Client: Which surface does this 76-residue minibinder cover on the MOSC_N domain-containing protein from Anisakis simplex?

Target: MECREIGGMKDELKDRQFCVYRKSTNKFMDDRQCPRLVMIHCDIKDGVLTLTAPEHEPIEVHLQKVLDANQIVIIKMYDDLKNAGLDCGQEVGDWLSKVLNEDGPLGLLQYKAGLYSERWSHRGYRWFFGIAPIKEKVSRIL

Starting binder: SAMVDFLVREVERLFGGAPKLRDLIKEFLREAGSYAEIQEILLEVEDVFEEHGEMEYAEMIAYIISQASKFHDANN

The predicted pose of the binder on its target:
Amino acid sequence: MECREIGGMKDELKDRQFCVYRKSTNKFMDDRQCPRLVMIHCDIKDGVLTLTAPEHEPIEVHLQKVLDANQIVIIKMYDDLKNAGLDCGQEVGDWLSKVLNEDGPLGLLQYKAGLYSERWSHRGYRWFFGIAPIKEKVSRIL
Amino acid sequence: SAMVDFLVREVERLFGGAPKLRDLIKEFLREAGSYAEIQEILLEVEDVFEEHGEMEYAEMIAYIISQASKFHDANN
Repeated sequence: MECREIGGMKDELKDRQFCVYRKSTNKFMDDRQCPRLVMIHCDIKDGVLTLTAPEHEPIEVHLQKVLDANQIVIIKMYDDLKNAGLDCGQEVGDWLSKVLNEDGPLGLLQYKAGLYSERWSHRGYRWFFGIAPIKEKVSRIL
Repeated sequence: SAMVDFLVREVERLFGGAPKLRDLIKEFLREAGSYAEIQEILLEVEDVFEEHGEMEYAEMIAYIISQASKFHDANN
């Protein structure tokens, strides 16, 4: 399973469950932007995600701890499509920055299908009114 | 929250020349109850500026997104 892919069919872990994103922009990283992404290999066994890359020590991400920490992050994808996932912790983010030779802070996101929709259904009444008209309200000033 | 207070000050500093936008963006941020909500607001505002070709305003929001990320990492 590759951490930078979104969607599609894979082995036991369907739909590209992990991706790398830039924390400074909340945008996912693609292989055009960062060709070094092809160096990273992923494996999951017994609830532990292991990332490996040449000349770097492997790093383990304990997926139950990711769920328990519940660090929800919104990222922007292609064509302004947005998705939500769980950030996998600063340690793997720092490892990724080293492996990918990137000077900005990175994160690993565990994509969770439905999490973005669930946020809408559990938002308070006050928040719902604020979000729905953002683009309309800003556009009227411009 | 401390993050919202910080970001509101950054909006005041950067959007001083656009008081209607400044006040509107501050209002959005004050309604946020979490970092994820702040991210969602800032990304939507960045998008609408880009859609209208307001690239300078979009860059100001991109800076604020970066500052929010740094604030979050320092406190979590």

Consultant: It covers a helical face bearing the target's I134, V138 and I141, along with nearby strands and loops carrying K23, N26, I74, K76 and K82. All structures and binding effects here are predictions from modelled interfaces, not measurements.

Client: What about A62->Q, S66->R and D73->A? Binder A62 grazes the target's S24, S66 makes a backbone hydrogen bond with it, and D73 pairs with target K23.

Consultant: The modelled interface deteriorates, and the placement is uncertain. Alanine cannot keep the salt bridge, but no single replacement can be blamed.

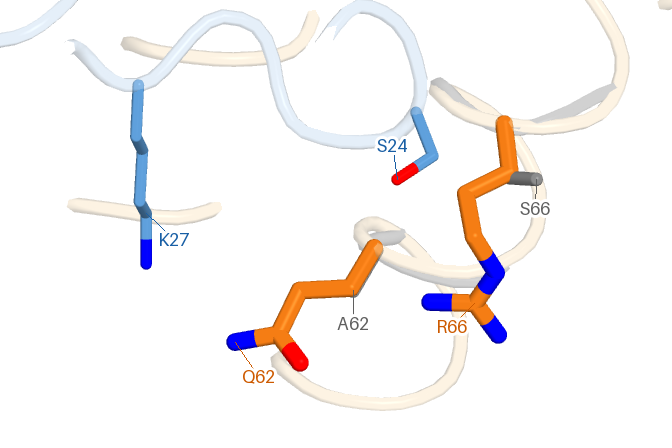
S66->R and A62->Q overlaid on the earlier pose near target S24 and K27, with old side chains gray, new ones orange and target residues blue. These views use one predicted model apiece and draw its polar contacts as dashes; the description keeps to bonds found in a majority of the models.

Client: And Q39->Y? This third-helix glutamine touches the target's N26 and V73 and hydrogen-bonds to its I74 backbone.

Consultant: That is predicted to weaken binding, with no dependable pose. A rigid ring may be unable to reproduce the amide's hydrogen bond.

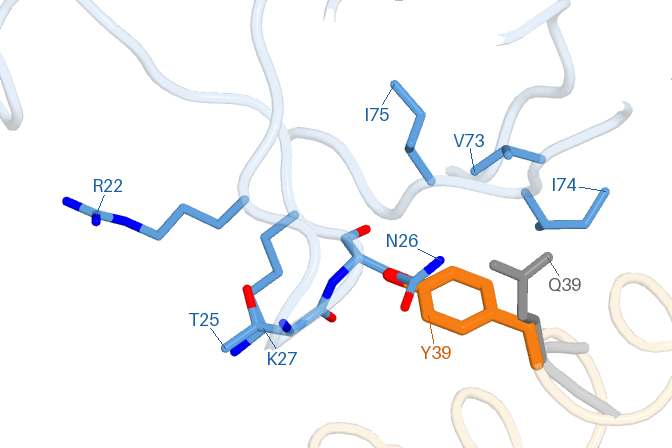
Q39->Y overlaid near target N26, V73 and I74.

Client: Take L21->M, E51->Y and H52->L. Binder L21 touches target I141 and L142, E51 pairs with K135, and H52 meets S139 and L142.

Consultant: The modelled interface deteriorates sharply, leaving the pose unresolved. Losing the charge opposite K135 may contribute.

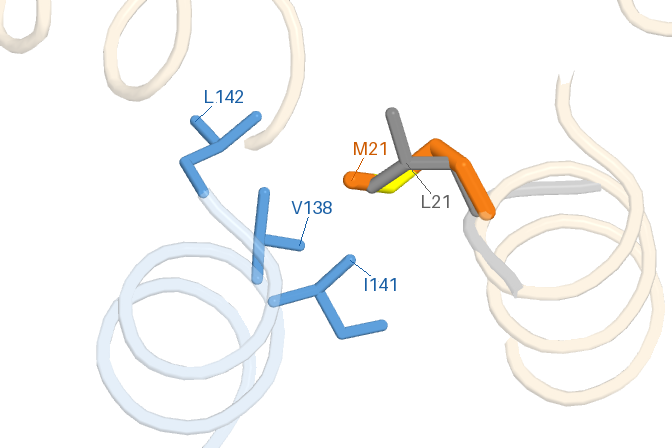
L21->M overlaid near target V138, I141 and L142.

Client: How does E50->D fare? The glutamate pairs with target K76, close to D80.

Consultant: Predicted binding weakens, and the geometry is unreliable. The shorter acid perhaps reaches the lysine less easily.

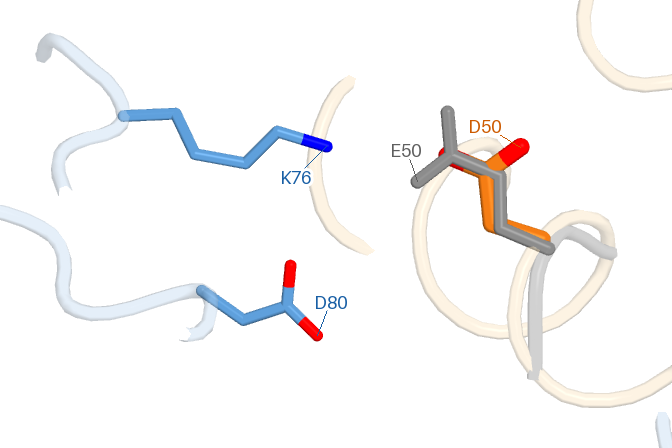
E50->D beside target K76 and D80.

Client: What of I41->W, where isoleucine rests against the target's W127 and I134?

Consultant: The modelled interface deteriorates, without a trustworthy pose. An indole may be too bulky here.

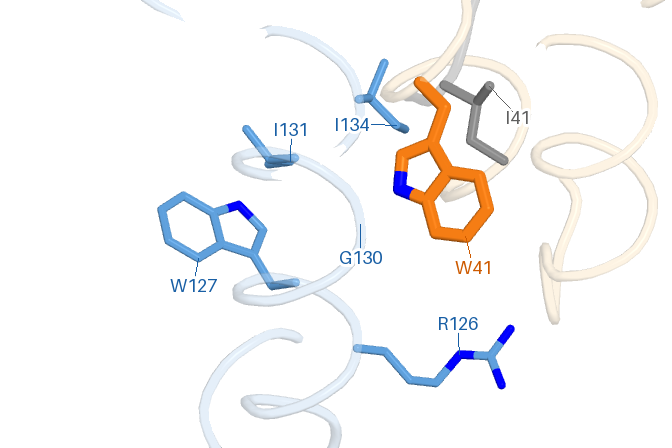
I41->W beside target W127, I131 and I134.

Client: Consider A32->D, E37->L and L43->N. Binder A32 skims target W127, E37 leans on it, and L43 sits among N26, I74, K76 and K82.

Consultant: This design is predicted to weaken binding, and its placement is doubtful. Asparagine offers less nonpolar surface than leucine, though the effects cannot be separated.

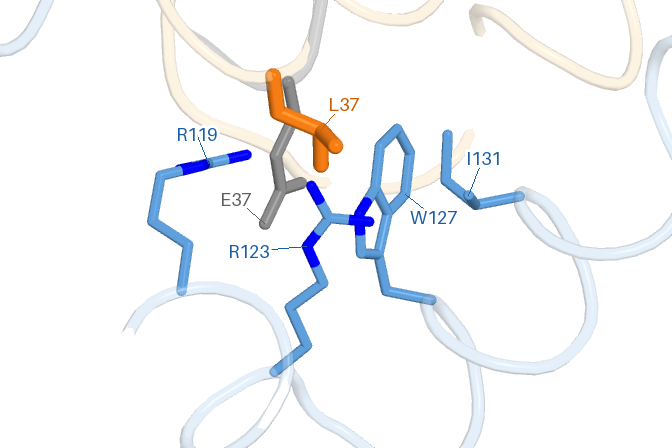
E37->L overlaid near target R123 and W127.

Client: And E37->N, Q39->M and S66->N, whose original residues meet target W127, the I74 backbone and S24, respectively?

Consultant: The modelled interface deteriorates, with no settled pose. Methionine cannot supply glutamine's hydrogen bond, which is one possible cause.

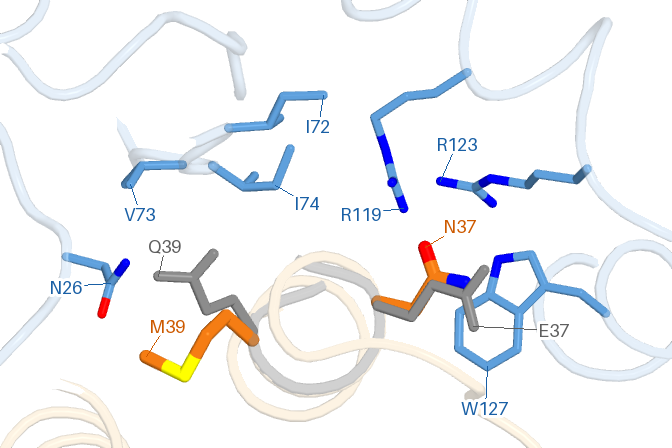
Q39->M and E37->N overlaid near target N26, I74 and W127.

Client: What about E40->Y? This third-helix glutamate hydrogen-bonds to target Y116, touches I131 and pairs with R119.

Consultant: The modelled interface improves greatly, and this design replaces the starting binder as the incumbent. Y40 lies against target K82, Y125 and I134, while binder A36 gains I72 and I74, and Q39 hydrogen-bonds to N26. The ring probably covers isoleucine and the lysine's hydrocarbon stem well enough to outweigh the lost salt bridge.

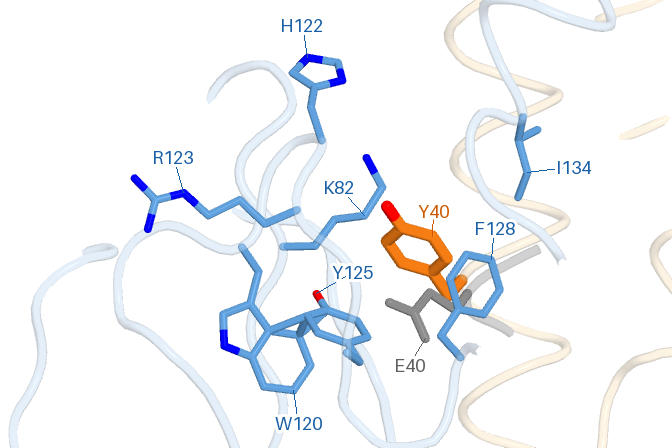
E40->Y among target K82, Y125, F128 and I134.

Client: On that incumbent, what does L24->F do? The second-helix leucine touches target K137, V138 and I141.

Consultant: It is predicted to weaken binding. Phenylalanine keeps only I141, suggesting that a flat ring fits this spot less well than branched leucine.

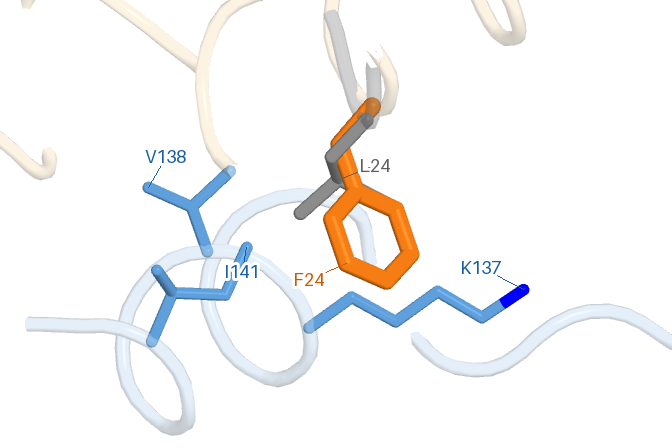
L24->F beside target K137, V138 and I141.

Client: And D47->Y? The aspartate bridges target K76 and K82, near the like-charged D80.

Consultant: Predicted binding weakens greatly, and the pose becomes uncertain. Pairing with the lysines probably matters more than any repulsion from D80.

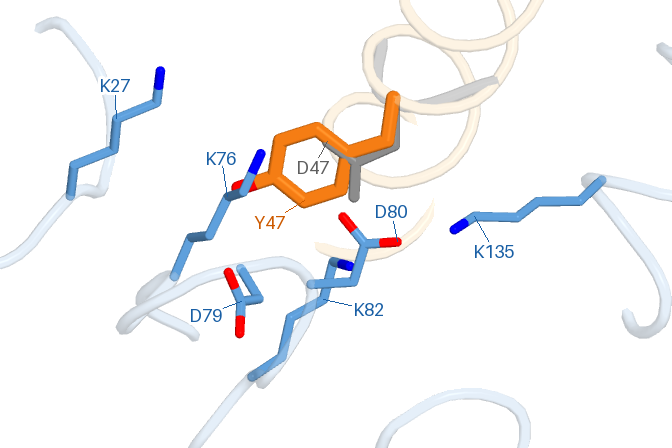
D47->Y overlaid near target K76, D80 and K82.

Client: What about L21->M alone, opposite the target's I141 and L142?

Consultant: The modelled interface holds about level, so the incumbent stays. Methionine adds target V138, but binder Q39 loses its hydrogen bond to N26. Either nonpolar chain seems acceptable.

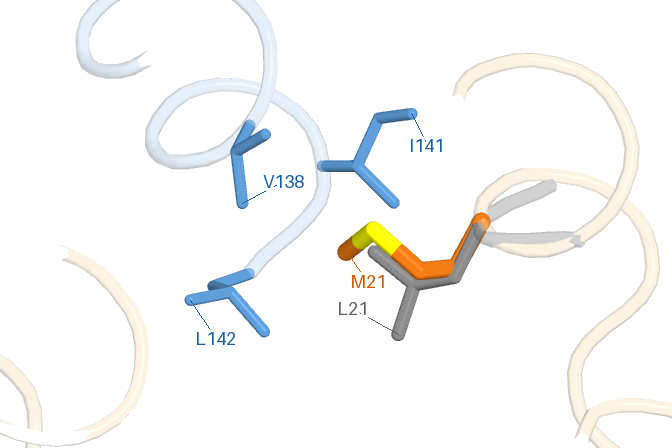
L21->M beside target V138, I141 and L142.

Client: And S66->N alone, where the fourth helix makes its backbone bond with target S24?

Consultant: This is predicted to strengthen binding and is carried forward with Y40. Asparagine still touches S24, without the backbone bond, while binder D47 settles against target K76 and Y57 regains L142. These contacts do not clearly explain the gain.

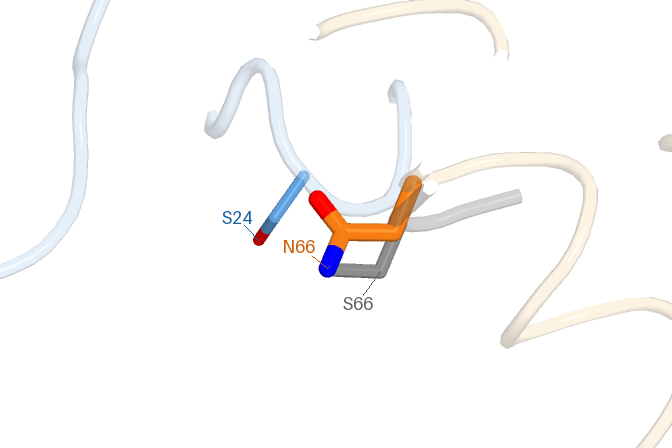
S66->N beside target S24.

Client: Take S34->E, in a binder loop with no lasting target contact.

Consultant: The modelled interface deteriorates markedly. The binder shifts: E34 brushes target S121, and Q39 leaves N26 and V73 for the Y116 backbone. Serine may cap the start of the third helix, helping to position it.

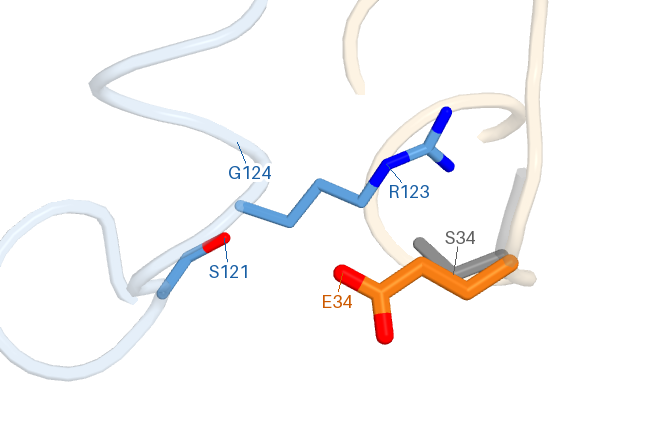
S34->E near target S121, R123 and G124, with the old binder overlaid on the new pose.

Client: What of Y40->W, D47->Q and D73->Q? Binder Y40 touches target I74, K82 and I134, D47 pairs with K76 and K82, and D73 with K23.

Consultant: Together they are predicted to weaken binding greatly. In a shifted pose, W40 lies along target L115 to S117, Q47 hydrogen-bonds to Y116 and K135, and Q73 grazes Q71. Either the larger ring or the lost charges could be responsible.

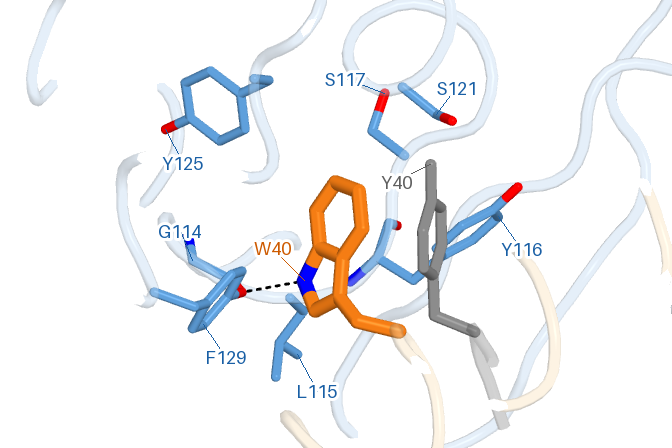
Y40->W near target G114, L115, Y116, S117 and S121.

Client: Consider E31->Q, H72->M and D73->L. Binder E31 skims target Y125, H72 skims Q71, and D73 pairs with K23.

Consultant: The modelled interface deteriorates substantially. Q31 brushes target W127, G130 and I131, M72 finds no steady partner, and L73 only grazes K23. The missing salt bridge is a plausible but unisolated cause.

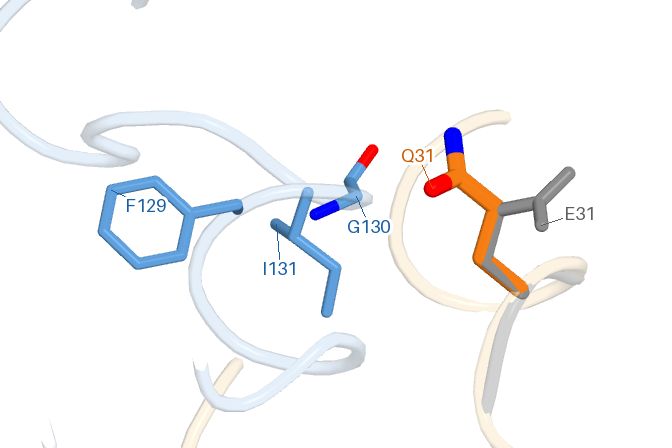
E31->Q near target F129, G130 and I131.

Client: And L43->M, M60->K and N76->Q? Binder L43 now touches target N26 and K76, M60 has no steady contact, and terminal N76 grazes Q71.

Consultant: The modelled interface improves, and all three join the incumbent. M43 also reaches target I74 and K82, Q76 hydrogen-bonds to Q71, and K60 stays clear, although binder E50 loses its salt bridge to target K76. Methionine's flexibility and glutamine's reach may both help, but neither is isolated.

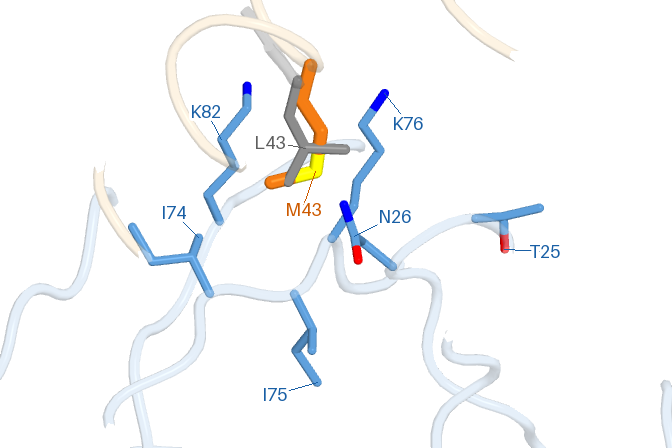
L43->M among target N26, I74, K76 and K82.

Client: What about S69->Q? This fourth-helix serine hydrogen-bonds to the backbone of target K23.

Consultant: Predicted binding weakens sharply. Glutamine touches K23 without that bond, and binder Q39 loses contact with N26. Such a close approach probably suits a short hydroxyl side chain.

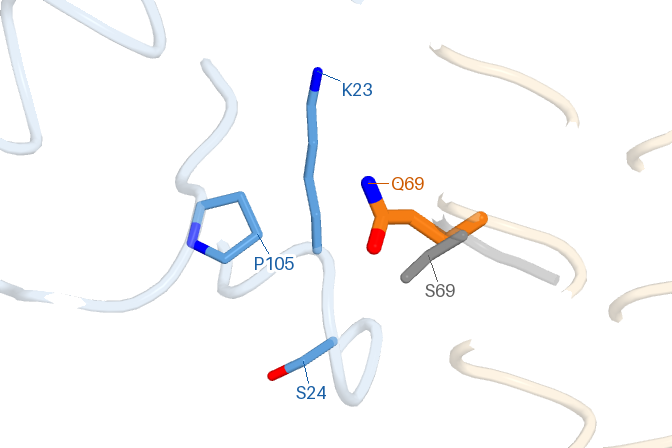
S69->Q beside target K23, S24 and P105.

Client: Which design is best overall?

Consultant: The incumbent carrying E40->Y, L43->M, M60->K, S66->N and N76->Q. Its modelled interface is greatly improved over the start, and the pose is confidently predicted.

Final binder: SAMVDFLVREVERLFGGAPKLRDLIKEFLREAGSYAEIQYILMEVEDVFEEHGEMEYAEKIAYIINQASKFHDANQ

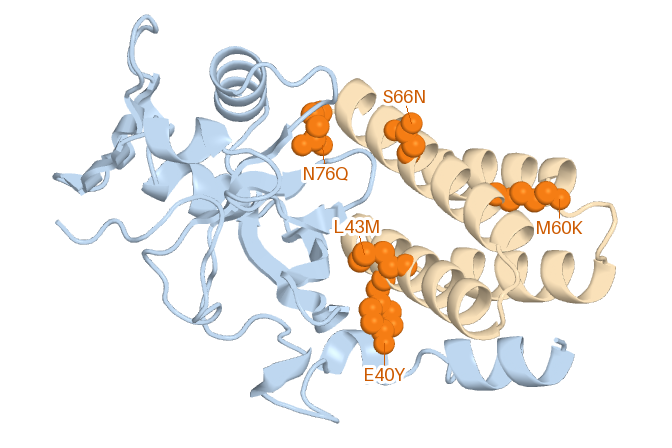
The final complex, with the target pale blue, the binder pale orange and side chains that differ from the start as orange spheres.

Client: What does this target want from a binder?

Consultant: The predictions favor nonpolar cover for the target's I134, V138, I141 and L142, supplied by binder L21, L24, F28, I41, V48 and F49. They favor tyrosine at binder position 40, which ends up against target K82, F128 and I134, with a flexible nonpolar chain at 43.

Around that core, they favor acids facing the target's lysines: binder D47 for K76 and K82, E44 for K82, E51 for K135 and D73 for K23, although only D47 is replaced on its own. Binder Q39 and S69 provide hydrogen bonds to the target backbone, and asparagine suits position 66.

On the binder, the predictions argue against the rings modelled at 24, 39, 41 and 47, against shortening E50, and against trading S34 or S69 for longer polar chains.